# Designing a minibinder against ApaG

The target was ApaG, a small bacterial protein built from β-strands. Its sequence: MYRAVTRQIEVLVEPEFLPERSSPEKQQFFWAYSITIVNGGPDSVQLKTRHWVITDGFGQQQEVRGEGVVGEQPVIGPGERYEYTSGVPLTTSSGFMTGSYQMVTEDGEAFDLAIPLFSLDSPDIRRTLN

The site combined an exposed strand edge, a neighboring patch of hydrophobic side chains and several loops carrying charged residues. The binder had 74 residues and began as: MKEIDKDEFDENAEFAFTPRGSHSNGNGKSKTIEYYFNLDKDDDDDYVDLYVEDDDGRYFKERISIEKLFKLII

Backbone model:
């Protein structure tokens, strides 16, 4: 379980390796990750954009930027939460992710909501195939 | 996206993954769209066939870039 807090807004991340969506002999590894955003602050906030930095087991990085999450730009009021699940493929059996969401308050102030750095881990199946 | 019939979808759609969201107040988007793609069966490093079933029971296919796939699922 990974956690970060910005302006009383928590971001919780739980990654899960999906062996049924992976093919280690073809260097294809797939994780789901569940994100919970909990607004413990006094203002409603709207998630506008996301930015991911993804690092594979060789240290190669890729970035993903987009509007919203899962096709939505949720407005999260005080005491409310938004949950979503997305996925990430790697060509290595491990890696990590980090990033941020651009959020906007009711008053139009923009700020970055930090996503905690989290590891993508899997069983090392390749070593058993030698 | 090109609409396809169920037989073409059933023959080709493998390995579903659907990004999903849920709001605590119940006001999240109601549409559920399932994405089907298989990176290990494609012979092109930069593109993938994406098969989609929408929540109205229609089926679609599009050959998309890997970059576009990542924006849909990551």
């Amino acid at each position: 379980m990974y956690r970060a807090v910005t302006r009383q807004i928590e971001v919780l991340v739980e990654p899960e390796f999906l062996p049924e969506r992976s093919s280690p002999e073809k260097q294809q590894f797939f994780w789901a990750y569940s994100i919970t955003i909990v607004n413990g602050g006094p203002d409603s906030v709207q998630l506008k954009t996301r930015h991911w930095v993804i690092t594979d087991g060789f240290g190669q990085q890729q970035e993903v930027r987009g509007e919203g999450v899962v096709g939505e730009q949720p407005v999260i009021g005080p005491g409310e939460r938004y949950e979503y699940t997305s996925g990430v493929p790697l060509t290595t059996s491990s890696g990590f992710m980090t990033g941020s969401y651009q959020m906007v308050t009711e008053d139009g102030e923009a700020f970055d909501l930090a996503i905690p750095l989290f590891s993508l881990d899997s069983p090392d199946i390749r070593r058993t195939l030698n | 996206m090109k609409e396809i019939d169920k037989d073409e979808f059933d023959e080709n759609a493998e390995f579903a993954f659907t990004p999903r969201g849920s709001h605590s107040n119940g006001n999240g988007k109601s549409k559920t769209i399932e994405y089907y793609f298989n990176l290990d069966k494609d012979d092109d490093d930069d593109y993938v066939d994406l098969y989609v079933e929408d929540d109205d029971g229609r089926y679609f296919k599009e050959r998309i870039s890997i970059e576009k796939l990542f924006k849909l699922i990551i």

Every structure and change in binding described here was computed, and none was measured.

In the starting model, the binder's first strand paired with ApaG's edge through backbone hydrogen bonds to target R81, E83 and T85. Binder F17 lay against target F30, and the binder's last residue, I74, sat among target W52, I54, V88 and P89. Each step made one or more swaps in the running best and was compared with it.

1. F15N and S24I together raised predicted affinity and became the running best. In the first helix, N15 traded phenylalanine's packing against target R21 for a backbone hydrogen bond. On the first strand, I24 kept the pairing with target R81, lost serine's extra hydrogen bond and reached target E83. Binder F17 also gained contacts, while P19 and H23 lost some. Isoleucine suits strands, but neither swap was tested alone.

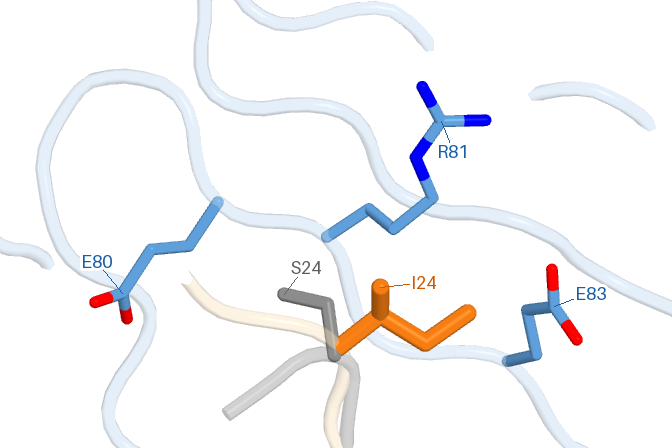
S24I beside target E80, R81 and E83, with the old side chain gray, the new one orange and target residues blue. Throughout, dashed lines are the polar contacts of just the one model drawn; the description keeps to bonds found in a majority of the models.

2. S22Y left predicted affinity about level and was not kept. Tyrosine preserved the first strand's backbone bond to target E83 and added a hydrogen bond to the same residue. Competition from water may have made that addition worth little.

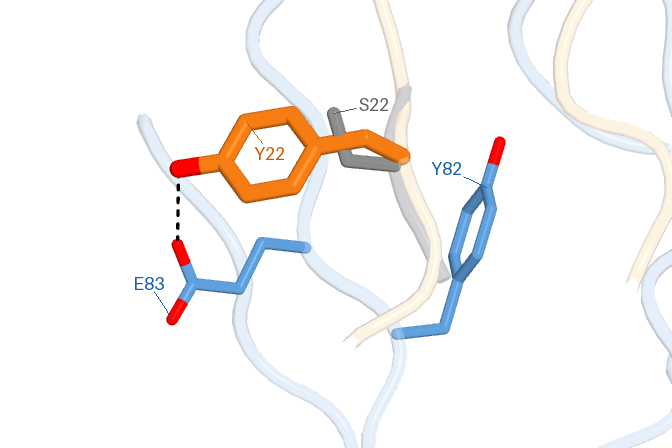
S22Y with target Y82 and E83.

3. Y35D sent predicted affinity down sharply. The tyrosine, on the second strand, had rested on target V70, and the variant could not be placed reliably. A short, charged aspartate was probably a poor cover for that hydrophobic side chain.

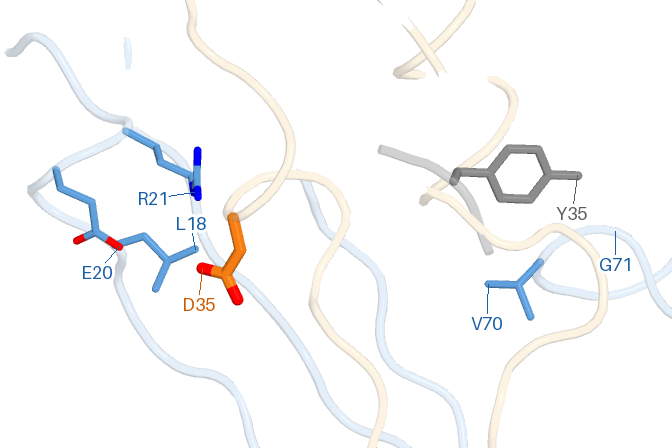
Y35D laid onto the earlier pose, near target L18, R21 and V70.

4. With N15A, A16G and I33L, predicted affinity fell steeply, and no dependable pose emerged. Binder N15 and A16 had made backbone hydrogen bonds to target R21, while I33 on the second strand grazed target V70 and G71. Glycine may have loosened the loop before the first strand, though any of the swaps could have been responsible.

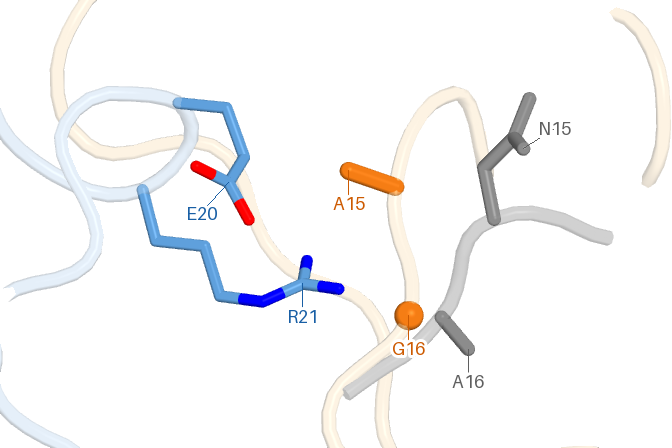
N15A and A16G near target E20 and R21.

5. K41P lifted predicted affinity and was carried forward. The loop lysine had had no steady partner, whereas proline nestled against target S22 and S23 and made a backbone hydrogen bond to target K26. Binder D44 also gained a salt bridge to that lysine. Proline restricts the backbone, so it plausibly held the loop in a shape that fitted ApaG.

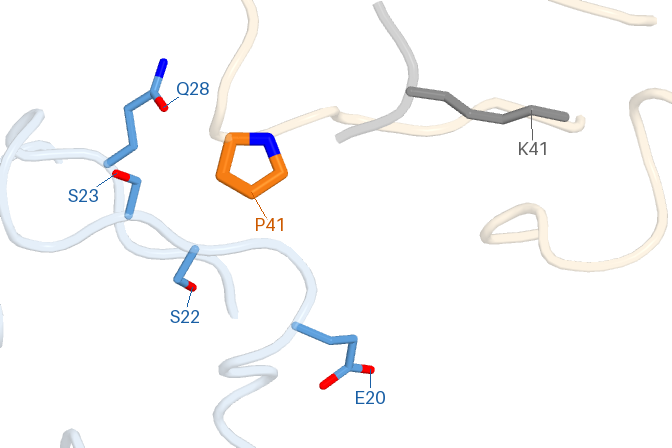
K41P near target S22, S23 and Q28, with the old binder laid onto the new pose.

6. D44L and F70I brought a large fall in predicted affinity. The first removed the loop's salt bridge to target K26, and the second took away a ring in the second helix that had touched target F30 and P89. Either loss could explain why the model found no convincing complex.

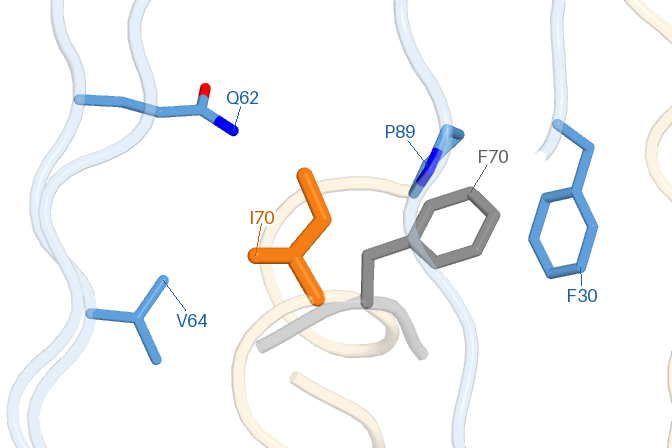
F70I among target F30, Q62, V64 and P89.

7. F37V alone made predicted affinity plunge, leaving the pose uncertain. In the running best, this second-strand phenylalanine only brushed target R21, so its contacts did not explain the result. The ring may have supported the binder's own fold.

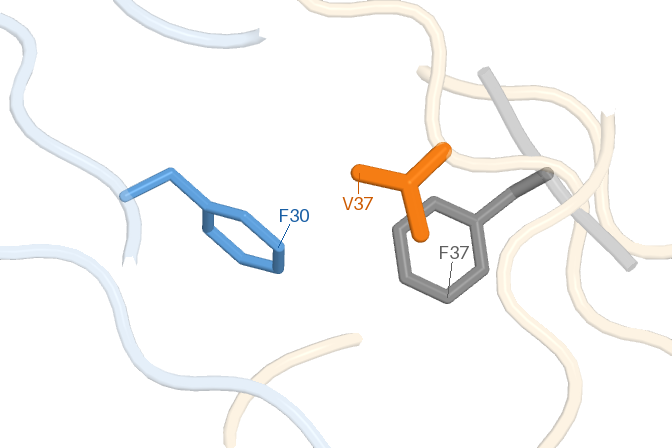
F37V laid onto the earlier pose, beside target F30.

8. After G21W and I74F, predicted affinity dropped heavily. Binder G21 had lain lightly against target V70 and the strand around Y82, and I74 had filled the hydrophobic patch by target W52. Both swaps added bulk where room may have been scarce, but there was no trustworthy pose to confirm a clash.

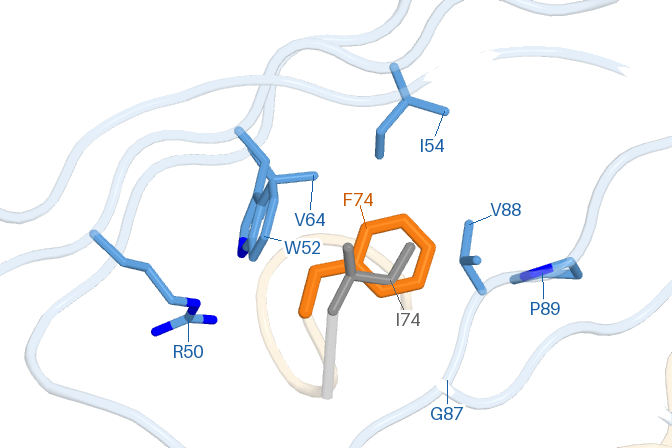
I74F among target W52, I54, V64, V88 and P89.

9. P19Q, S22T and I74V lowered predicted affinity. On the first strand, Q19 added packing on target V70 and a hydrogen bond to target S86, while T22 kept the backbone pairing. The shorter V74 no longer reached target I54 or P89, and binder H23 lost a hydrogen bond to target E72. Thinner hydrophobic packing was a plausible cause.

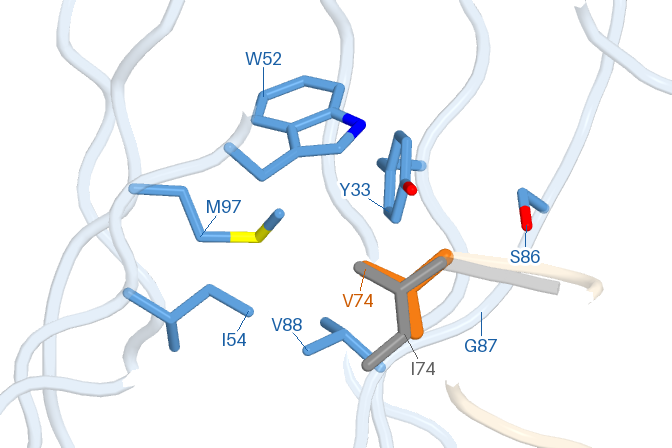
I74V with target W52, I54 and V88.

10. P41S cut predicted affinity severely, and the binder no longer docked with confidence. Serine removed the ring that had leaned on target S22 and S23, and probably freed the loop. Like lysine before it, it fared worse than proline.

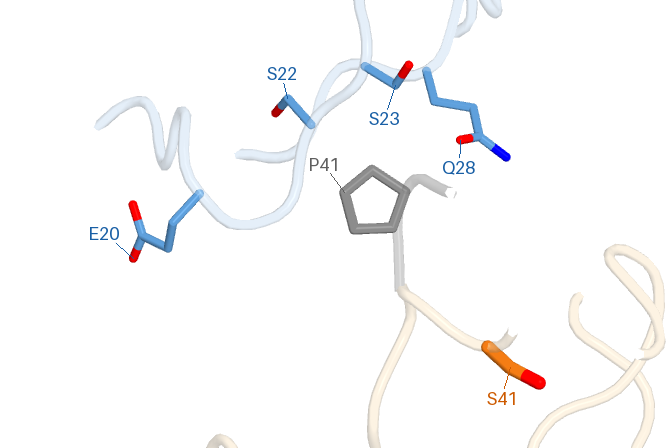
P41S laid onto the earlier pose, near target S22, S23 and Q28.

11. A16W, D43Q and L72P produced a deep fall in predicted affinity, with no reliable complex. Binder loop residues A16 and D43 had only skimmed ApaG, while L72 had made a backbone hydrogen bond to target R50. Proline could have distorted the second helix, although its effect was not isolated.

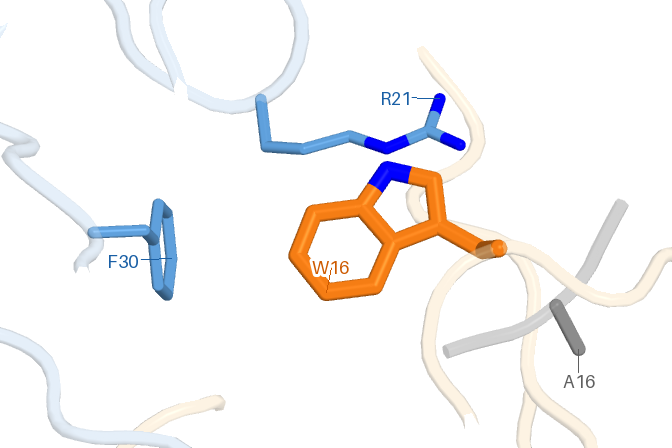
A16W beside target R21 and F30.

12. With R20Y and D42S, predicted affinity fell. Binder Y20 still paired with target T85, and S42 kept the loop's backbone bond to target K26. These unchanged contacts offered no explanation.

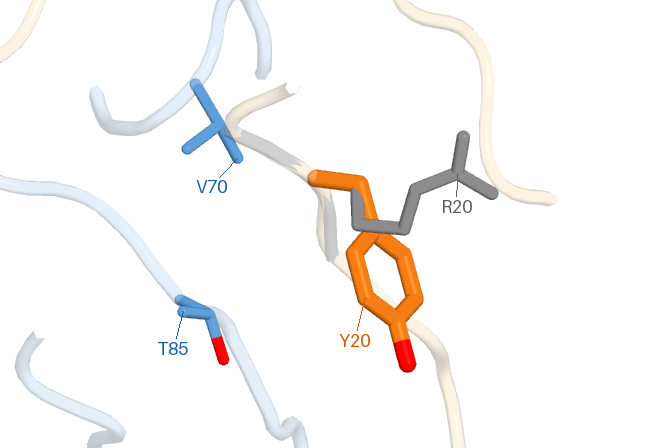
R20Y near target V70 and T85.

13. G21P drove predicted affinity far down. Proline pressed on target V70, which glycine had hardly met, but binder I24 lost its backbone bond to target R81, and H23 left target E72 and P74. Proline fits poorly within a strand and likely disturbed the pairing.

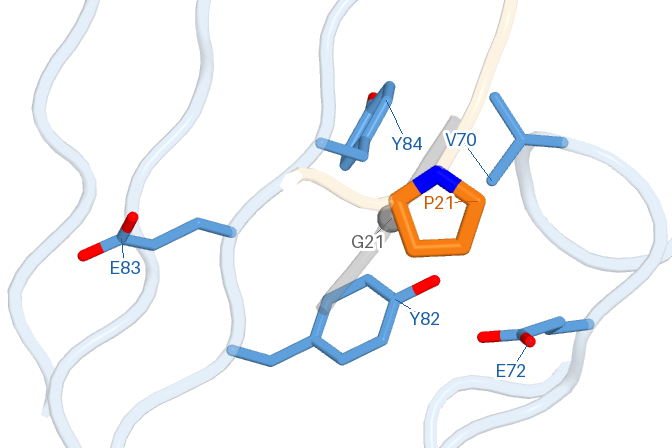
G21P with target V70, E72, Y82, E83 and Y84.

14. P19Q and S22T returned, now with G26D, and predicted affinity rose, making a new running best. Binder Q19 again reached target V70 and hydrogen-bonded to target S86, and T22 held the pairing. The loop's D26 came close to target E80, normally an unfavorable meeting of like charges, while binder N25 gained packing on that glutamate. The contrast with step 9 suggested that I74V had done the damage there, though G26D also differed.

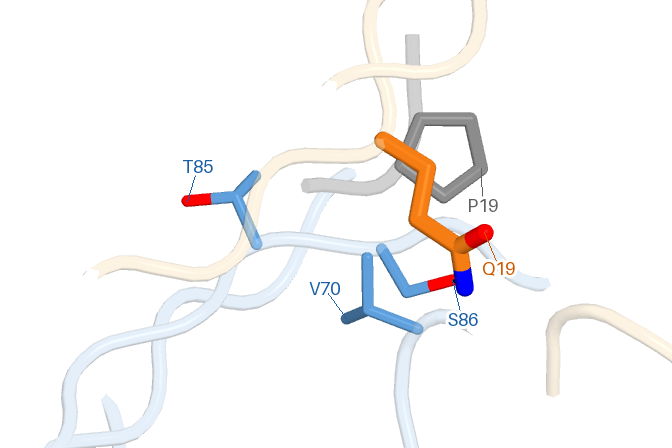
P19Q with target V70, T85 and S86.

15. F17M and I33E lowered predicted affinity drastically and left no credible pose. The ring of binder F17 had spanned target L18, R21, F30, A32, S86 and G87, a surface that flexible methionine might cover poorly. Binder I33 had touched target V70 and E72, so glutamate there risked repulsion as well.

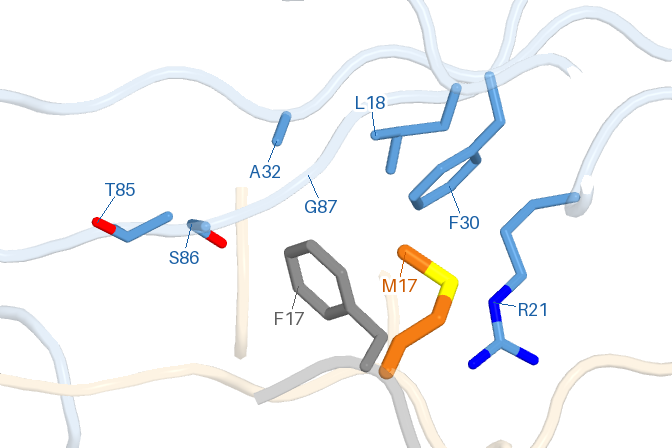
F17M among target L18, R21, F30, A32 and S86.

16. L72E reduced predicted affinity. The backbone bond to target R50 survived, so the contacts gave no reason. Leucine may have helped hold the second helix against the rest of the binder.

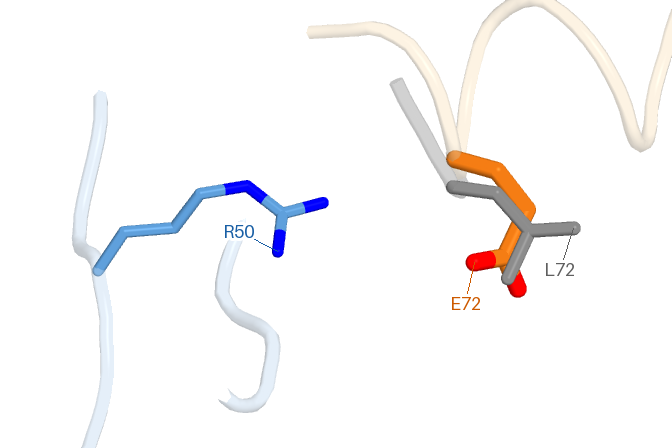
L72E beside target R50.

17. N25D and Y35I increased predicted affinity, and both joined the running best. Binder D25 still lay against target E80, and I35 kept a hydrophobic contact with target V70, in keeping with the likely problem with aspartate in step 3. Binder I73 regained packing on target F30 and a backbone bond to target G87, though contacts from binder I33, F70 and L72 were lost. Neither swap could be credited separately.

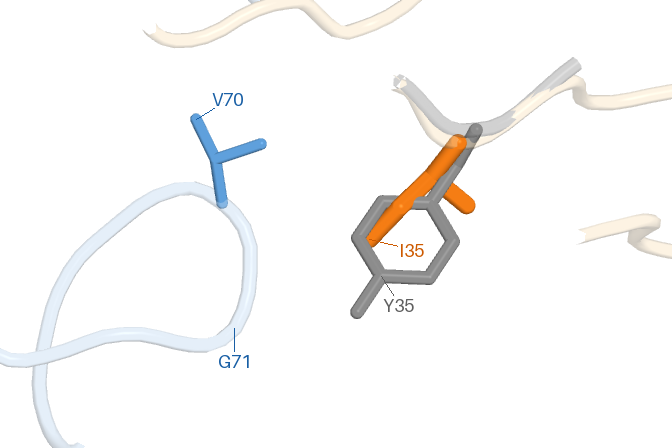
Y35I near target V70 and G71.

18. Swapping in P41G and I73L pushed predicted affinity down. Glycine made no lasting contact, and the loop lost its backbone bonds to target R21 and K26 along with binder D44's salt bridge. In the second helix, L73 still touched target F30 but lost the backbone bond to target G87. The loop's retreat fitted a need for proline, though both swaps may have contributed.

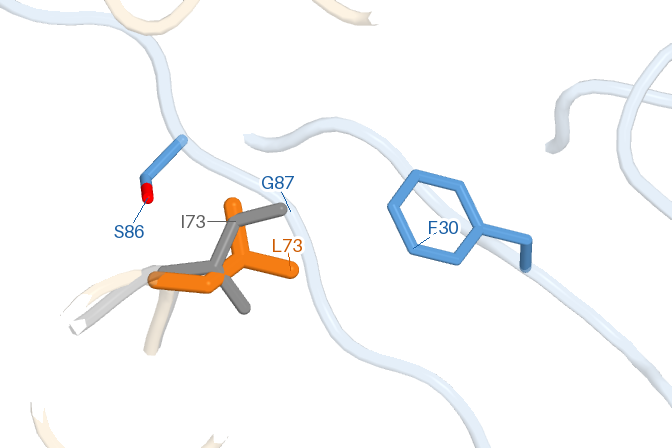
I73L with target F30, S86 and G87.

19. R20L caused a steep fall in predicted affinity, and the pose became unreliable. Binder R20's only steady contact had been its backbone pairing with target T85, which did not explain the loss. Tyrosine here had also been part of a losing step, so arginine's charge or its role within the binder may have mattered.

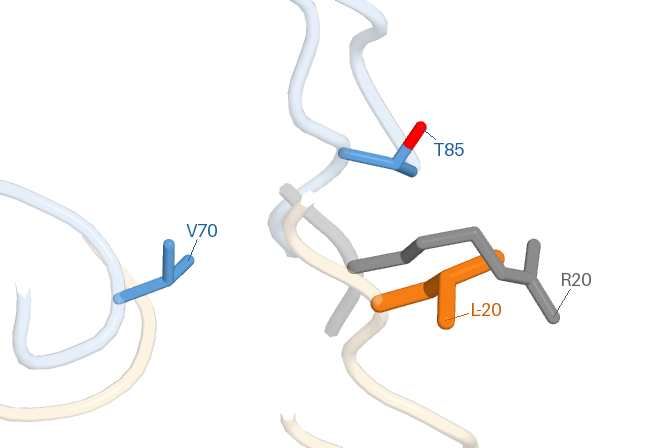
R20L near target V70 and T85.

The best design overall came from step 17 and carried F15N, P19Q, S22T, S24I, N25D, G26D, Y35I and K41P. Its predicted affinity was far above the start's, and its interface was modelled with confidence. Its sequence: MKEIDKDEFDENAENAFTQRGTHIDDNGKSKTIEIYFNLDPDDDDDYVDLYVEDDDGRYFKERISIEKLFKLII

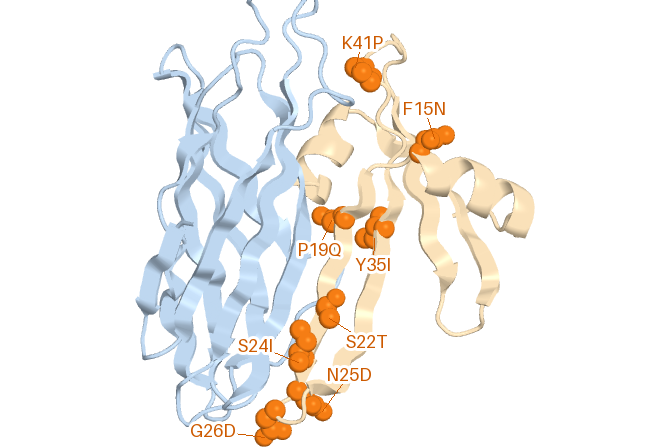
The final complex, with ApaG pale blue, the binder pale orange and side chains that differ from the start as orange spheres.

The predictions favored a binder that paired a strand with ApaG's R81 to T85 edge through binder positions 20, 22 and 24. That strand did best with arginine at 20 and glycine at 21, while 22 tolerated serine, threonine or tyrosine. Glutamine at 19, bonding to target S86, and isoleucine at 24 belonged to winning combinations. Hydrophobic side chains flanked the pairing: binder F17 by target F30, isoleucine or tyrosine at 35 over target V70, and I73 and I74 across the surface from target F30 to W52. The clearest single gain was proline at 41, in the loop facing target S22, S23 and K26.

The single swaps the predictions disfavored were proline at binder position 21, serine at 41, acids at 35 or 72, leucine at 20 and valine at 37. Combined swaps also argued, less firmly, against resizing binder I74 or replacing F17, D44 or F70. A side chain with little target contact was not necessarily free to change.